Design review: a nanobody against a Planctomycetia ferritin/DPS domain protein

The target is a ferritin/DPS domain-containing protein from Planctomycetia, and its sequence here may be a single domain: MSNPRTVYEILQLLEKYHGQRRATYSRLAGDATDAMAQILLEHLVVLEDHSLKVVQGEMQQLDPKHATYLTSGPVLSQEVTHAGDCHCAGDPTFQESLACALESDHLLDQLLHRLEGCSAAPSVLGLAKRLRDLEETKGRQIANFTRMD

The site combines the N-terminal loop and first helix with helical and loop residues further along the chain. The starting binder is a 124-residue nanobody: QVKLEESGGGSVQTGGSLRLTCAASGRTDSIYLMGWFRQAPGKEREFVSGIMLFFGTTGYADSVKGRFTISRDNAKNTVDLQMNSLKPEDTAIYYCAARASELREGLFESYRYWGQGTQVTVSS

Predicted complex (target, then binder):
């Protein structure tokens, strides 16, 4: 029987996710033959790197008192746990690259939404809001980038 | 498997001090949090203090801030709780606790360990 998740363990999942996506986009950007895909992938590397650093900062600041407050954390499905795994085409077009990124981010958004429902503690609610704001900003930056074409 | 062993409990007068030690043994490399909970008769177990092992960040319950200090001895793989200015309200069984996390084949495995507890009694 699995134990309830802590806030720290959710941050570990997010760290894994952003690290995996950054590595995937970096590899695909290096091999890309579609020039517009390469440009998008390079931008995605920057966005994932930023998100990774924000998550790592939250882990460093986390108060141990709050790290143990999730008496029942969100259920982590295999789909969410694997959201960072590569499923992109090996030499993706622009549209394939965009679809790959959006599909992965959608699964992450579901997790973050559920985190807001797992605790009444103000510190956890504040963290959940900061993480969702981070992902909303990323989404807007992707949307703005894709319109410049 | 992780085993936690507490030591250092006992009886003291109000204003006295005690130092609790928790030693972790076994597969300890995935432990990210060690700390202390306590349970007084008729009350629920409550968080006392903890230390995030990878970053060194410490935390305390409001009722013990300024009086208790948690520290880690890296050489001995132990966590200590120095309890000063003890009050009768601090009387409880104190439990060492640890949290560990491992990634396995698409699932994060989460582990929680408890010690057997050590009695702290503070008399007037």
């Amino acid at each position: 029987m699995s134990n309830p998740r802590t806030v720290y363990e959710i941050l570990q999942l997010l760290e894994k996710y952003h690290g995996q996506r950054r590595a995937t986009y970096s590899r695909l950007a290096g091999d890309a033959t579609d020039a517009m895909a390469q440009i998008l992938l390079e931008h995605l590397v920057v966005l994932e790197d930023h998100s990774l650093k924000v998550v790592q900062g939250e882990m460093q600041q986390l108060d141990p008192k709050h790290a143990t407050y999730l008496t029942s954390g969100p259920v982590l499905s295999q789909e969410v746990t694997h959201a960072g795994d590569c499923h992109c085409a090996g030499d993706p077009t622009f549209q394939e690259s965009l679809a790959c990124a959006l599909e992965s981010d959608h699964l992450l958004d579901q997790l973050l939404h559920r985190l807001e429902g797992c605790s009444a503690a103000p510190s956890v609610l504040g963290l959940a809001k900061r993480l969702r704001d981070l992902e909303e900003t990323k989404g807007r930056q992707i949307a703005n980038f894709t319109r410049m074409d | 498997q992780v085993k936690l062993e507490e030591s250092g409990g006992g009886s003291v007068q109000t204003g006295g001090s005690l130092r609790l030690t928790c030693a972790a043994s076994g597969r300890t490399d995935s432990i990210y949090l060690m700390g202390w909970f306590r349970q007084a008769p008729g009350k629920e177990r409550e968080f006392v203090s903890g230390i995030m092992l990878f970053f060194g960040t410490t935390g305390y319950a409001d009722s013990v801030k300024g009086r208790f200090t948690i520290s880690r001895d890296n050489a001995k793989n132990t966590v200590d709780l120095q309890m000063n200015s003890l009050k009768p309200e601090d009387t409880a069984i104190y439990y060492c606790a640890a949290r560990a996390s491992e990634l396995r084949e698409g699932l994060f495995e989460s582990y929680r360990y408890w010690g057997q507890g050590t009695q702290v009694t503070v008399s007037s």

Numbering is sequential along each chain, with no antibody scheme. All structures and outcomes here are computed predictions, unsupported by any measurement.

Initially, binder residues Y32, R99, S101 and S110 gather around target E9, while binder F108 and L103 rest against target L13 and K16. Binder L33, F47, M52, F55 and T57 cover the target stretch from M59 to T68. Each variant is built on the current lead and compared with it.

Variant 1. G50->I with F55->L, both in the binder's CDR2, is predicted to strongly disfavor binding. In the starting design, G50 grazes target P64 and the F55 ring lies against target M59 and Q60. The variant has no reliable bound model. Crowding at 50 or loss of the ring could be responsible, but this pair cannot separate them, and neither is kept.

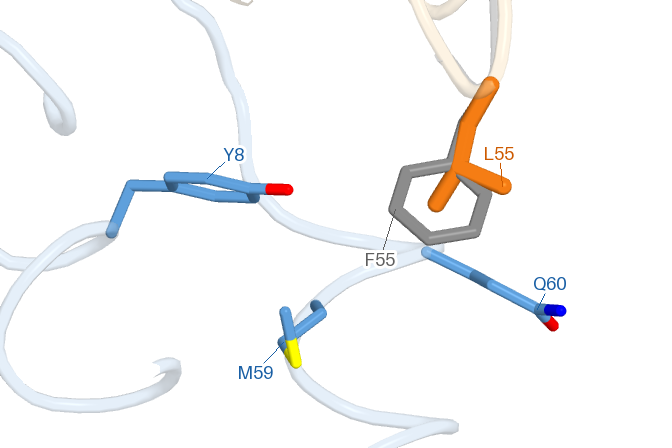
F55->L overlaid on the starting pose near target Y8, M59 and Q60, with the old side chain gray, the new one orange and target residues blue. Dashes in these pictures mark polar contacts in a single prediction; the text follows the consensus of the predictions, so the two can differ.

Variant 2. The predicted affinity of the S110->H variant comes out far behind the current lead. In CDR3, S110 hydrogen-bonds to target E9 and, through its backbone, to target N3. The histidine variant cannot be placed with confidence, possibly because a ring does not fit where a small hydroxyl reaches E9. Serine stays.

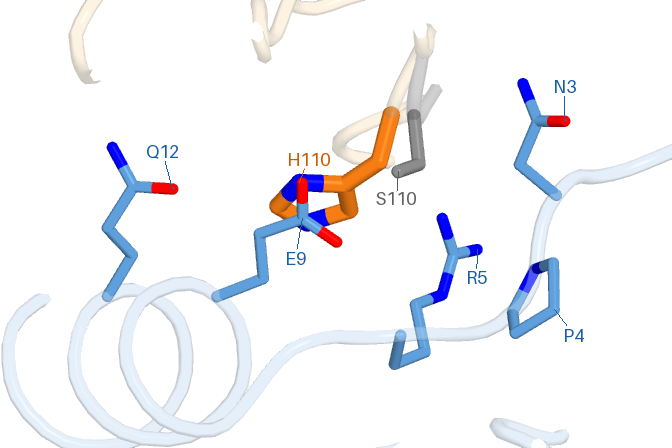
S110->H overlaid on the starting pose, with target N3, R5 and E9.

Variant 3. In this binder, M52->L boosts predicted binding. The CDR2 methionine contacts target Y8, P64 and A67, whereas leucine keeps only Y8 among these. The contacts alone do not explain the gain, though a less flexible hydrophobic side chain may cost less to settle against the tyrosine ring. This variant becomes the current lead.

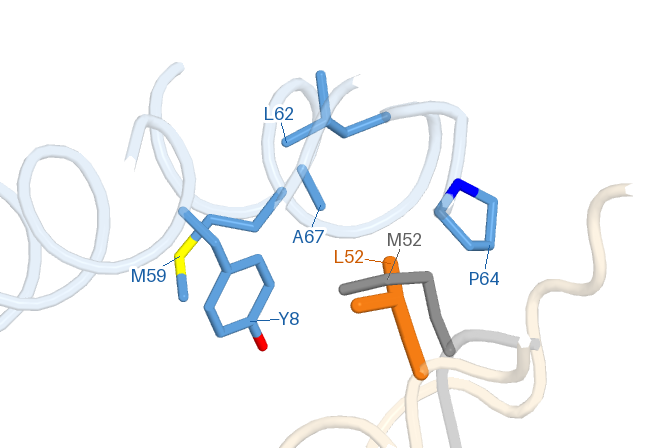
M52->L beside target Y8, P64 and A67.

Variant 4. R112->E in the binder's CDR3 has a roughly neutral influence on predicted binding. Neither arginine nor glutamate holds a lasting contact with the target, which plausibly explains why a full charge reversal matters so little. The substitution is not adopted at this step.

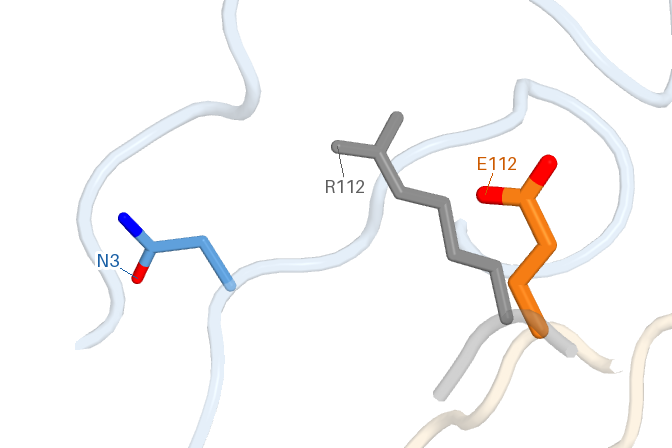
R112->E with target N3.

Variant 5. Set against the current lead, S101->T comes out behind in computed affinity. This CDR3 serine sits against target E9 and hydrogen-bonds to Q12. Threonine preserves both interactions and adds packing against Q12, while binder L52 picks up target P64. The loss is not evident from these contacts, although the extra methyl may fit awkwardly among polar neighbors. Serine is retained.

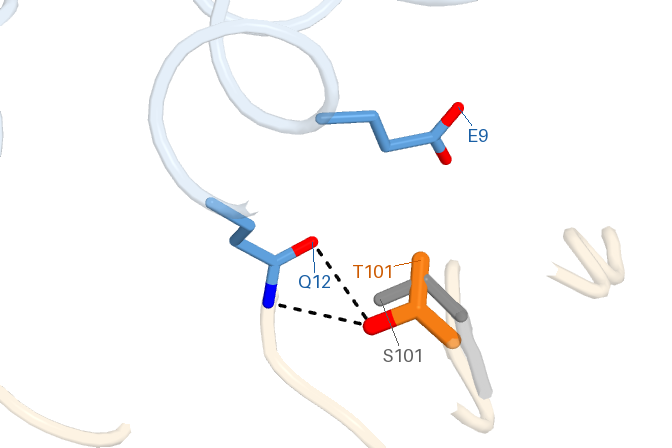
S101->T beside target E9 and Q12.

Variant 6. L103->N sharply reduces modelled binding. In the current lead this CDR3 leucine only brushes target K16, as does the asparagine, and binder L52 again gains target P64. Nothing in those contacts accounts for so large a drop. Leucine may help shape the loop, and it stays.

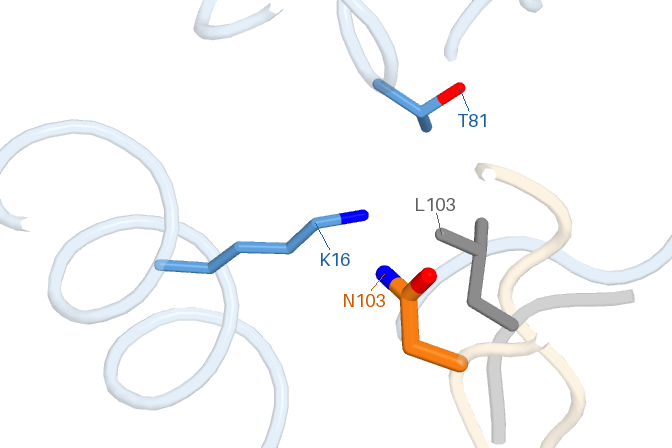
L103->N near target K16 and T81.

Variant 7. G50->I in CDR2 with L107->Y in CDR3 is expected to heavily disfavor binding. The original residues make only glancing contact, with target P64 and Q78 respectively, and the variant yields no dependable complex. Both substitutions add bulk, and light contact need not mean spare room. G50->I has now appeared in two losing pairs without being isolated. The pair is dropped.

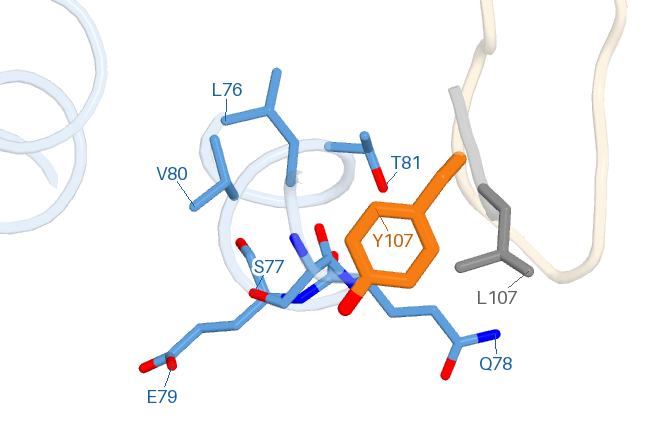
L107->Y overlaid on the current lead's pose, along target L76 to T81.

Variant 8. The computed affinity of F55->L alone falls far behind the current lead. Phenylalanine lies against target M59 and Q60, but with leucine no convincing bound arrangement emerges. Hydrophobic character thus seems insufficient, and the broad, flat ring may be what suits this surface. This substitution could by itself account for variant 1, though that does not clear G50->I. F55 stays.

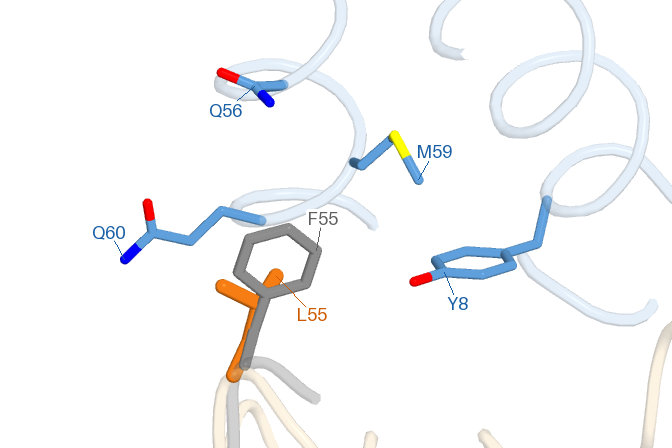
F55->L overlaid on the current lead's pose, with target Y8, Q56, M59 and Q60.

Variant 9. Together, G59->D and E109->W greatly reduce predicted binding. Binder G59 in CDR2 skims target D63 and P64, while E109 in CDR3 has no stable partner on the target. The variant's placement is uncertain. Aspartate could repel D63, or the large tryptophan could disturb CDR3, but neither effect is isolated. Both are discarded.

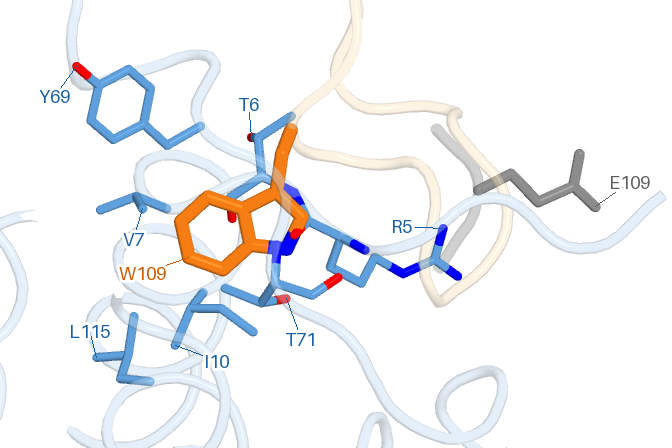
E109->W overlaid on the current lead's pose, near target R5, T6, V7 and Y69.

Variant 10. L107->A with R112->L, both in CDR3, strongly disfavors binding in the prediction. L107 only just reaches target Q78 and R112 has no persistent contact, so direct interactions do little to explain why the variant lacks a trustworthy pose. A change in the loop's own packing is one possibility. The current lead is unchanged.

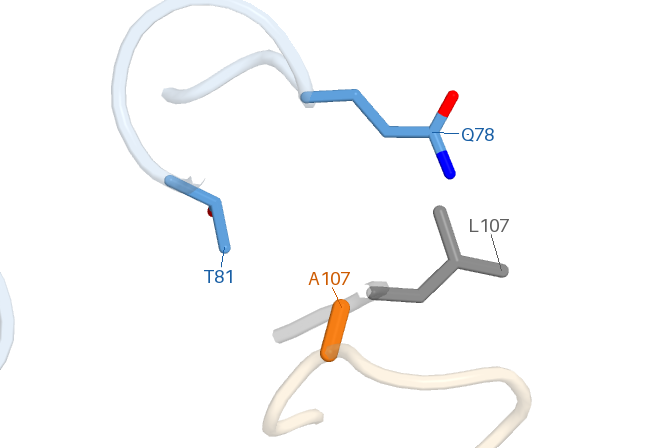
L107->A near target Q78 and T81.

Variant 11. The F55->S variant trails the current lead by a wide margin in predicted affinity. Serine is small and polar, a poor replacement for a ring resting on target M59 and Q60, and no reliable complex results. With leucine also disfavored, the likeliest reading is that this position needs the size and shape of phenylalanine, which is kept.

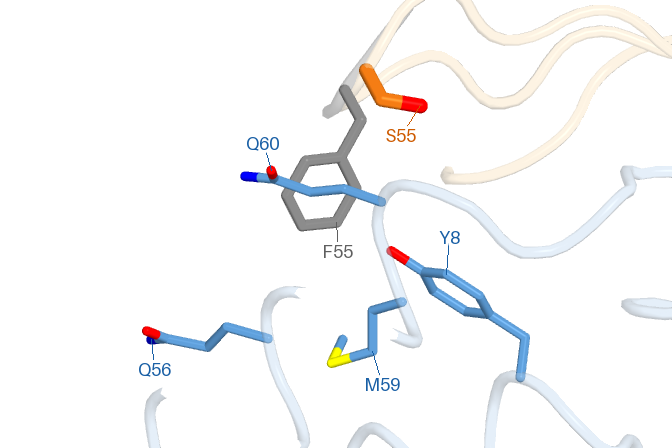
F55->S with target Y8, Q56, M59 and Q60.

Variant 12. In this binder, L33->R severely reduces computed binding. The CDR1 leucine sits against target T68, and the arginine variant has no well-defined position on the target. A long, charged side chain is probably hard to accommodate in a close packing contact without an acidic partner. Leucine remains.

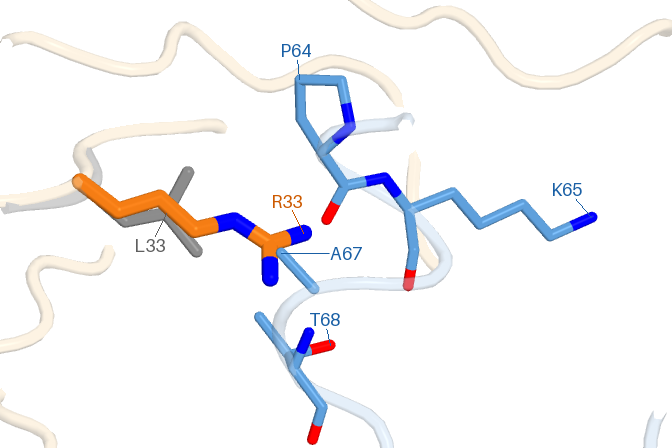
L33->R overlaid on the current lead's pose, with target P64, K65, A67 and T68.

Variant 13. Y32->F in CDR1 with L52->Q in CDR2 is predicted to strongly disfavor binding. Y32 hydrogen-bonds to target T6 and E9 and lies against Y8 and E9, while L52 also contacts Y8. The variant gives no credible pose. It removes a hydroxyl from a polar site and puts an amide at a hydrophobic contact, and either could be costly. Neither is kept.

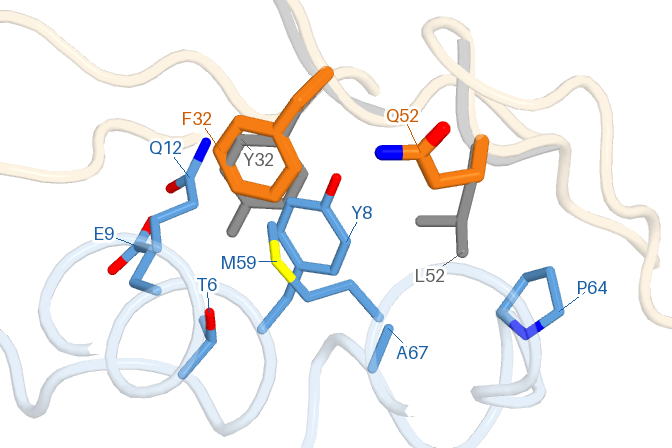
Y32->F and L52->Q overlaid on the current lead's pose, with target T6, Y8, E9 and P64.

Variant 14. The predicted affinity of F54->R with R112->E comes out ahead of the current lead. F54 in CDR2 has no lasting target contact, but arginine forms a salt bridge with target E15, and binder L52 gains target P64. Position 112 remains unengaged. Since R112->E alone is about neutral in variant 4, the new charge pair at 54 is the likely source of the gain. Both substitutions are carried forward.

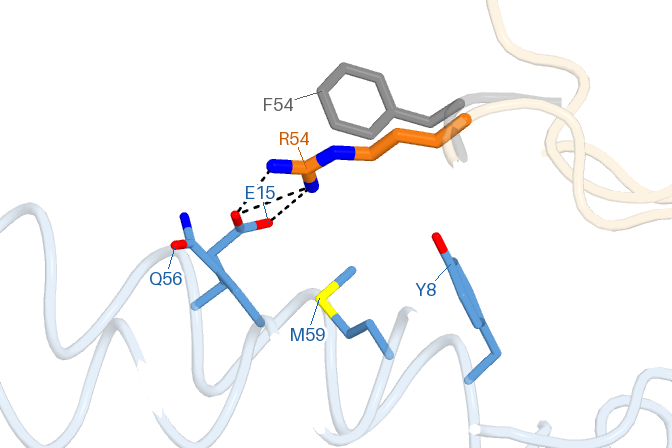
F54->R with target Y8, E15, Q56 and M59.

Variant 15. Combining T57->L and G59->R in CDR2 greatly reduces expected binding. T57 hydrogen-bonds to the backbone of target Q60, and G59 lightly touches target D63 and P64. The variant cannot be positioned reliably. Leucine's side chain cannot make that bond, and arginine may be too large despite the nearby aspartate. Their separate effects are unknown, and both are dropped.

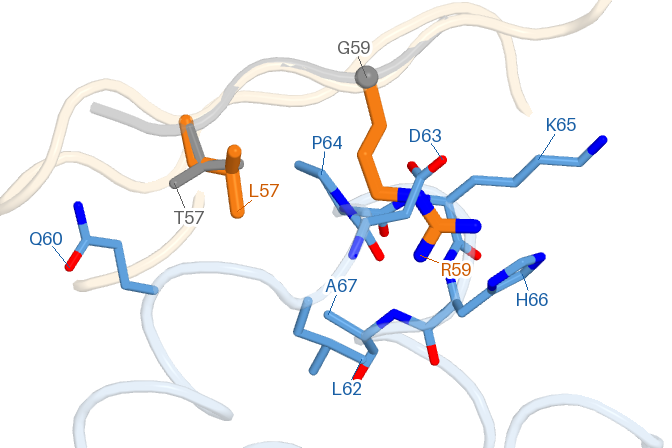
T57->L and G59->R overlaid on the current lead's pose, with target Q60, D63 and P64.

Variant 16. R99->Y with L107->E, both in CDR3, favors predicted binding. Position 99 gives up its salt bridge to target E9, keeps its packing against T6 and adds T68. Position 107 goes from grazing target T81 to hydrogen-bonding with Q78. Elsewhere, binder E112 now forms a salt bridge with target R5, binder S110 also meets R5, and binder L33 gains target P64, while binder L52 loses target L62 and P64. The broader CDR3 contact may outweigh the lost charge pair, though neither substitution can be credited alone. Both enter the current lead.

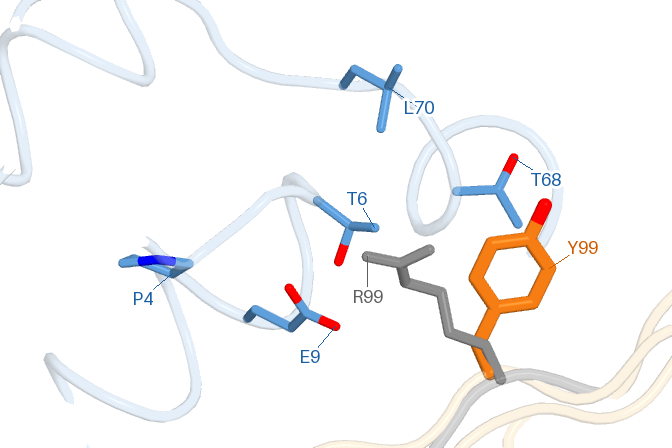
R99->Y among target P4, T6, E9, T68 and L70.

Variant 17. In computed affinity, Y32->F with T57->N comes out far behind the current lead. F32 contacts target Y8 and T68 but lacks the tyrosine's hydrogen bonds to T6 and E9. N57 exchanges the bond to the target's Q60 backbone for bonds to the M59 and L62 backbone, while still resting against Q60. Binder L52 gains target L62, P64 and A67, but binder L33, F47 and Y99 lose target T68, P64 and T6 respectively. The missing Y32 hydroxyl, shared with variant 13, is a plausible but unisolated cause. The pair is discarded.

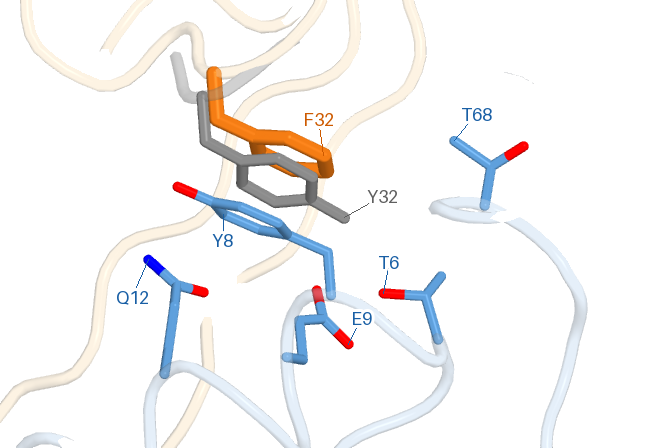
Y32->F with target T6, Y8, E9 and T68.

Variant 18. Y32->S together with Y99->F sharply reduces predicted binding. S32 retains only target Y8, its hydroxyl apparently too close to the backbone to reach T6 and E9. F99 keeps target T68 but loses T6. Binder S110 and E112 release target R5, and binder F108 loses its backbone hydrogen bond to target S2. New contacts from binder L52 to target L62 and binder S101 to target E9 do not appear to compensate. The loss cannot be assigned to either substitution, and both tyrosines stay.

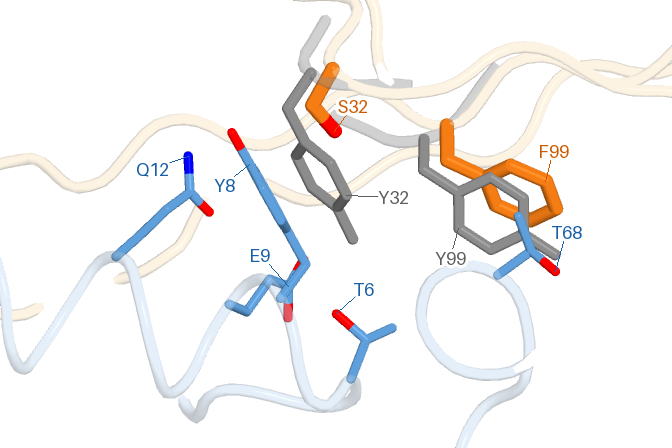
Y32->S and Y99->F with target T6, Y8, E9 and T68.

The best design overall is variant 16, which carries M52->L, F54->R, R99->Y, L107->E and R112->E. It has a confidently modelled interface and is predicted to bind far better than the starting design. Its sequence is: QVKLEESGGGSVQTGGSLRLTCAASGRTDSIYLMGWFRQAPGKEREFVSGILLRFGTTGYADSVKGRFTISRDNAKNTVDLQMNSLKPEDTAIYYCAAYASELREGEFESYEYWGQGTQVTVSS

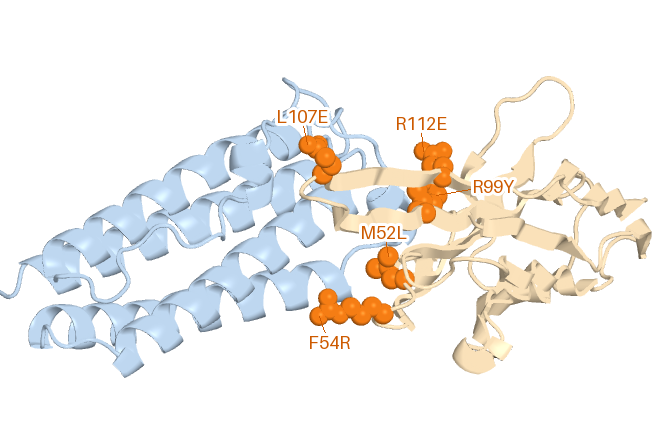
The whole final complex, with the target pale blue, the binder pale orange and side chains that differ from the start as orange spheres.

Around target T6, E9 and Q12, the predictions favor well-placed hydroxyls: tyrosine at binder position 32 and small serines at 101 and 110. For packing, they favor phenylalanine at 55 against target M59 and Q60, leucine at 52 against target Y8, and leucine at 33 against target P64 and T68. Leucine is also preferred to asparagine at 103, near target K16. Binder F47 and F108 add aromatic contacts but are never varied.

Polar partners extend this interface. The clearest is arginine at binder position 54, opposite target E15. Binder Y99, against target T6 and T68, and binder E107, bonded to target Q78, are favored as a pair, and in their presence binder E112 reaches target R5.

The predictions argue against leucine or serine at binder position 55, arginine at 33, histidine at 110 and, less strongly, threonine at 101. Replacing Y32 or T57, or enlarging G50 or G59, also looks unfavorable, although that evidence comes only from paired substitutions.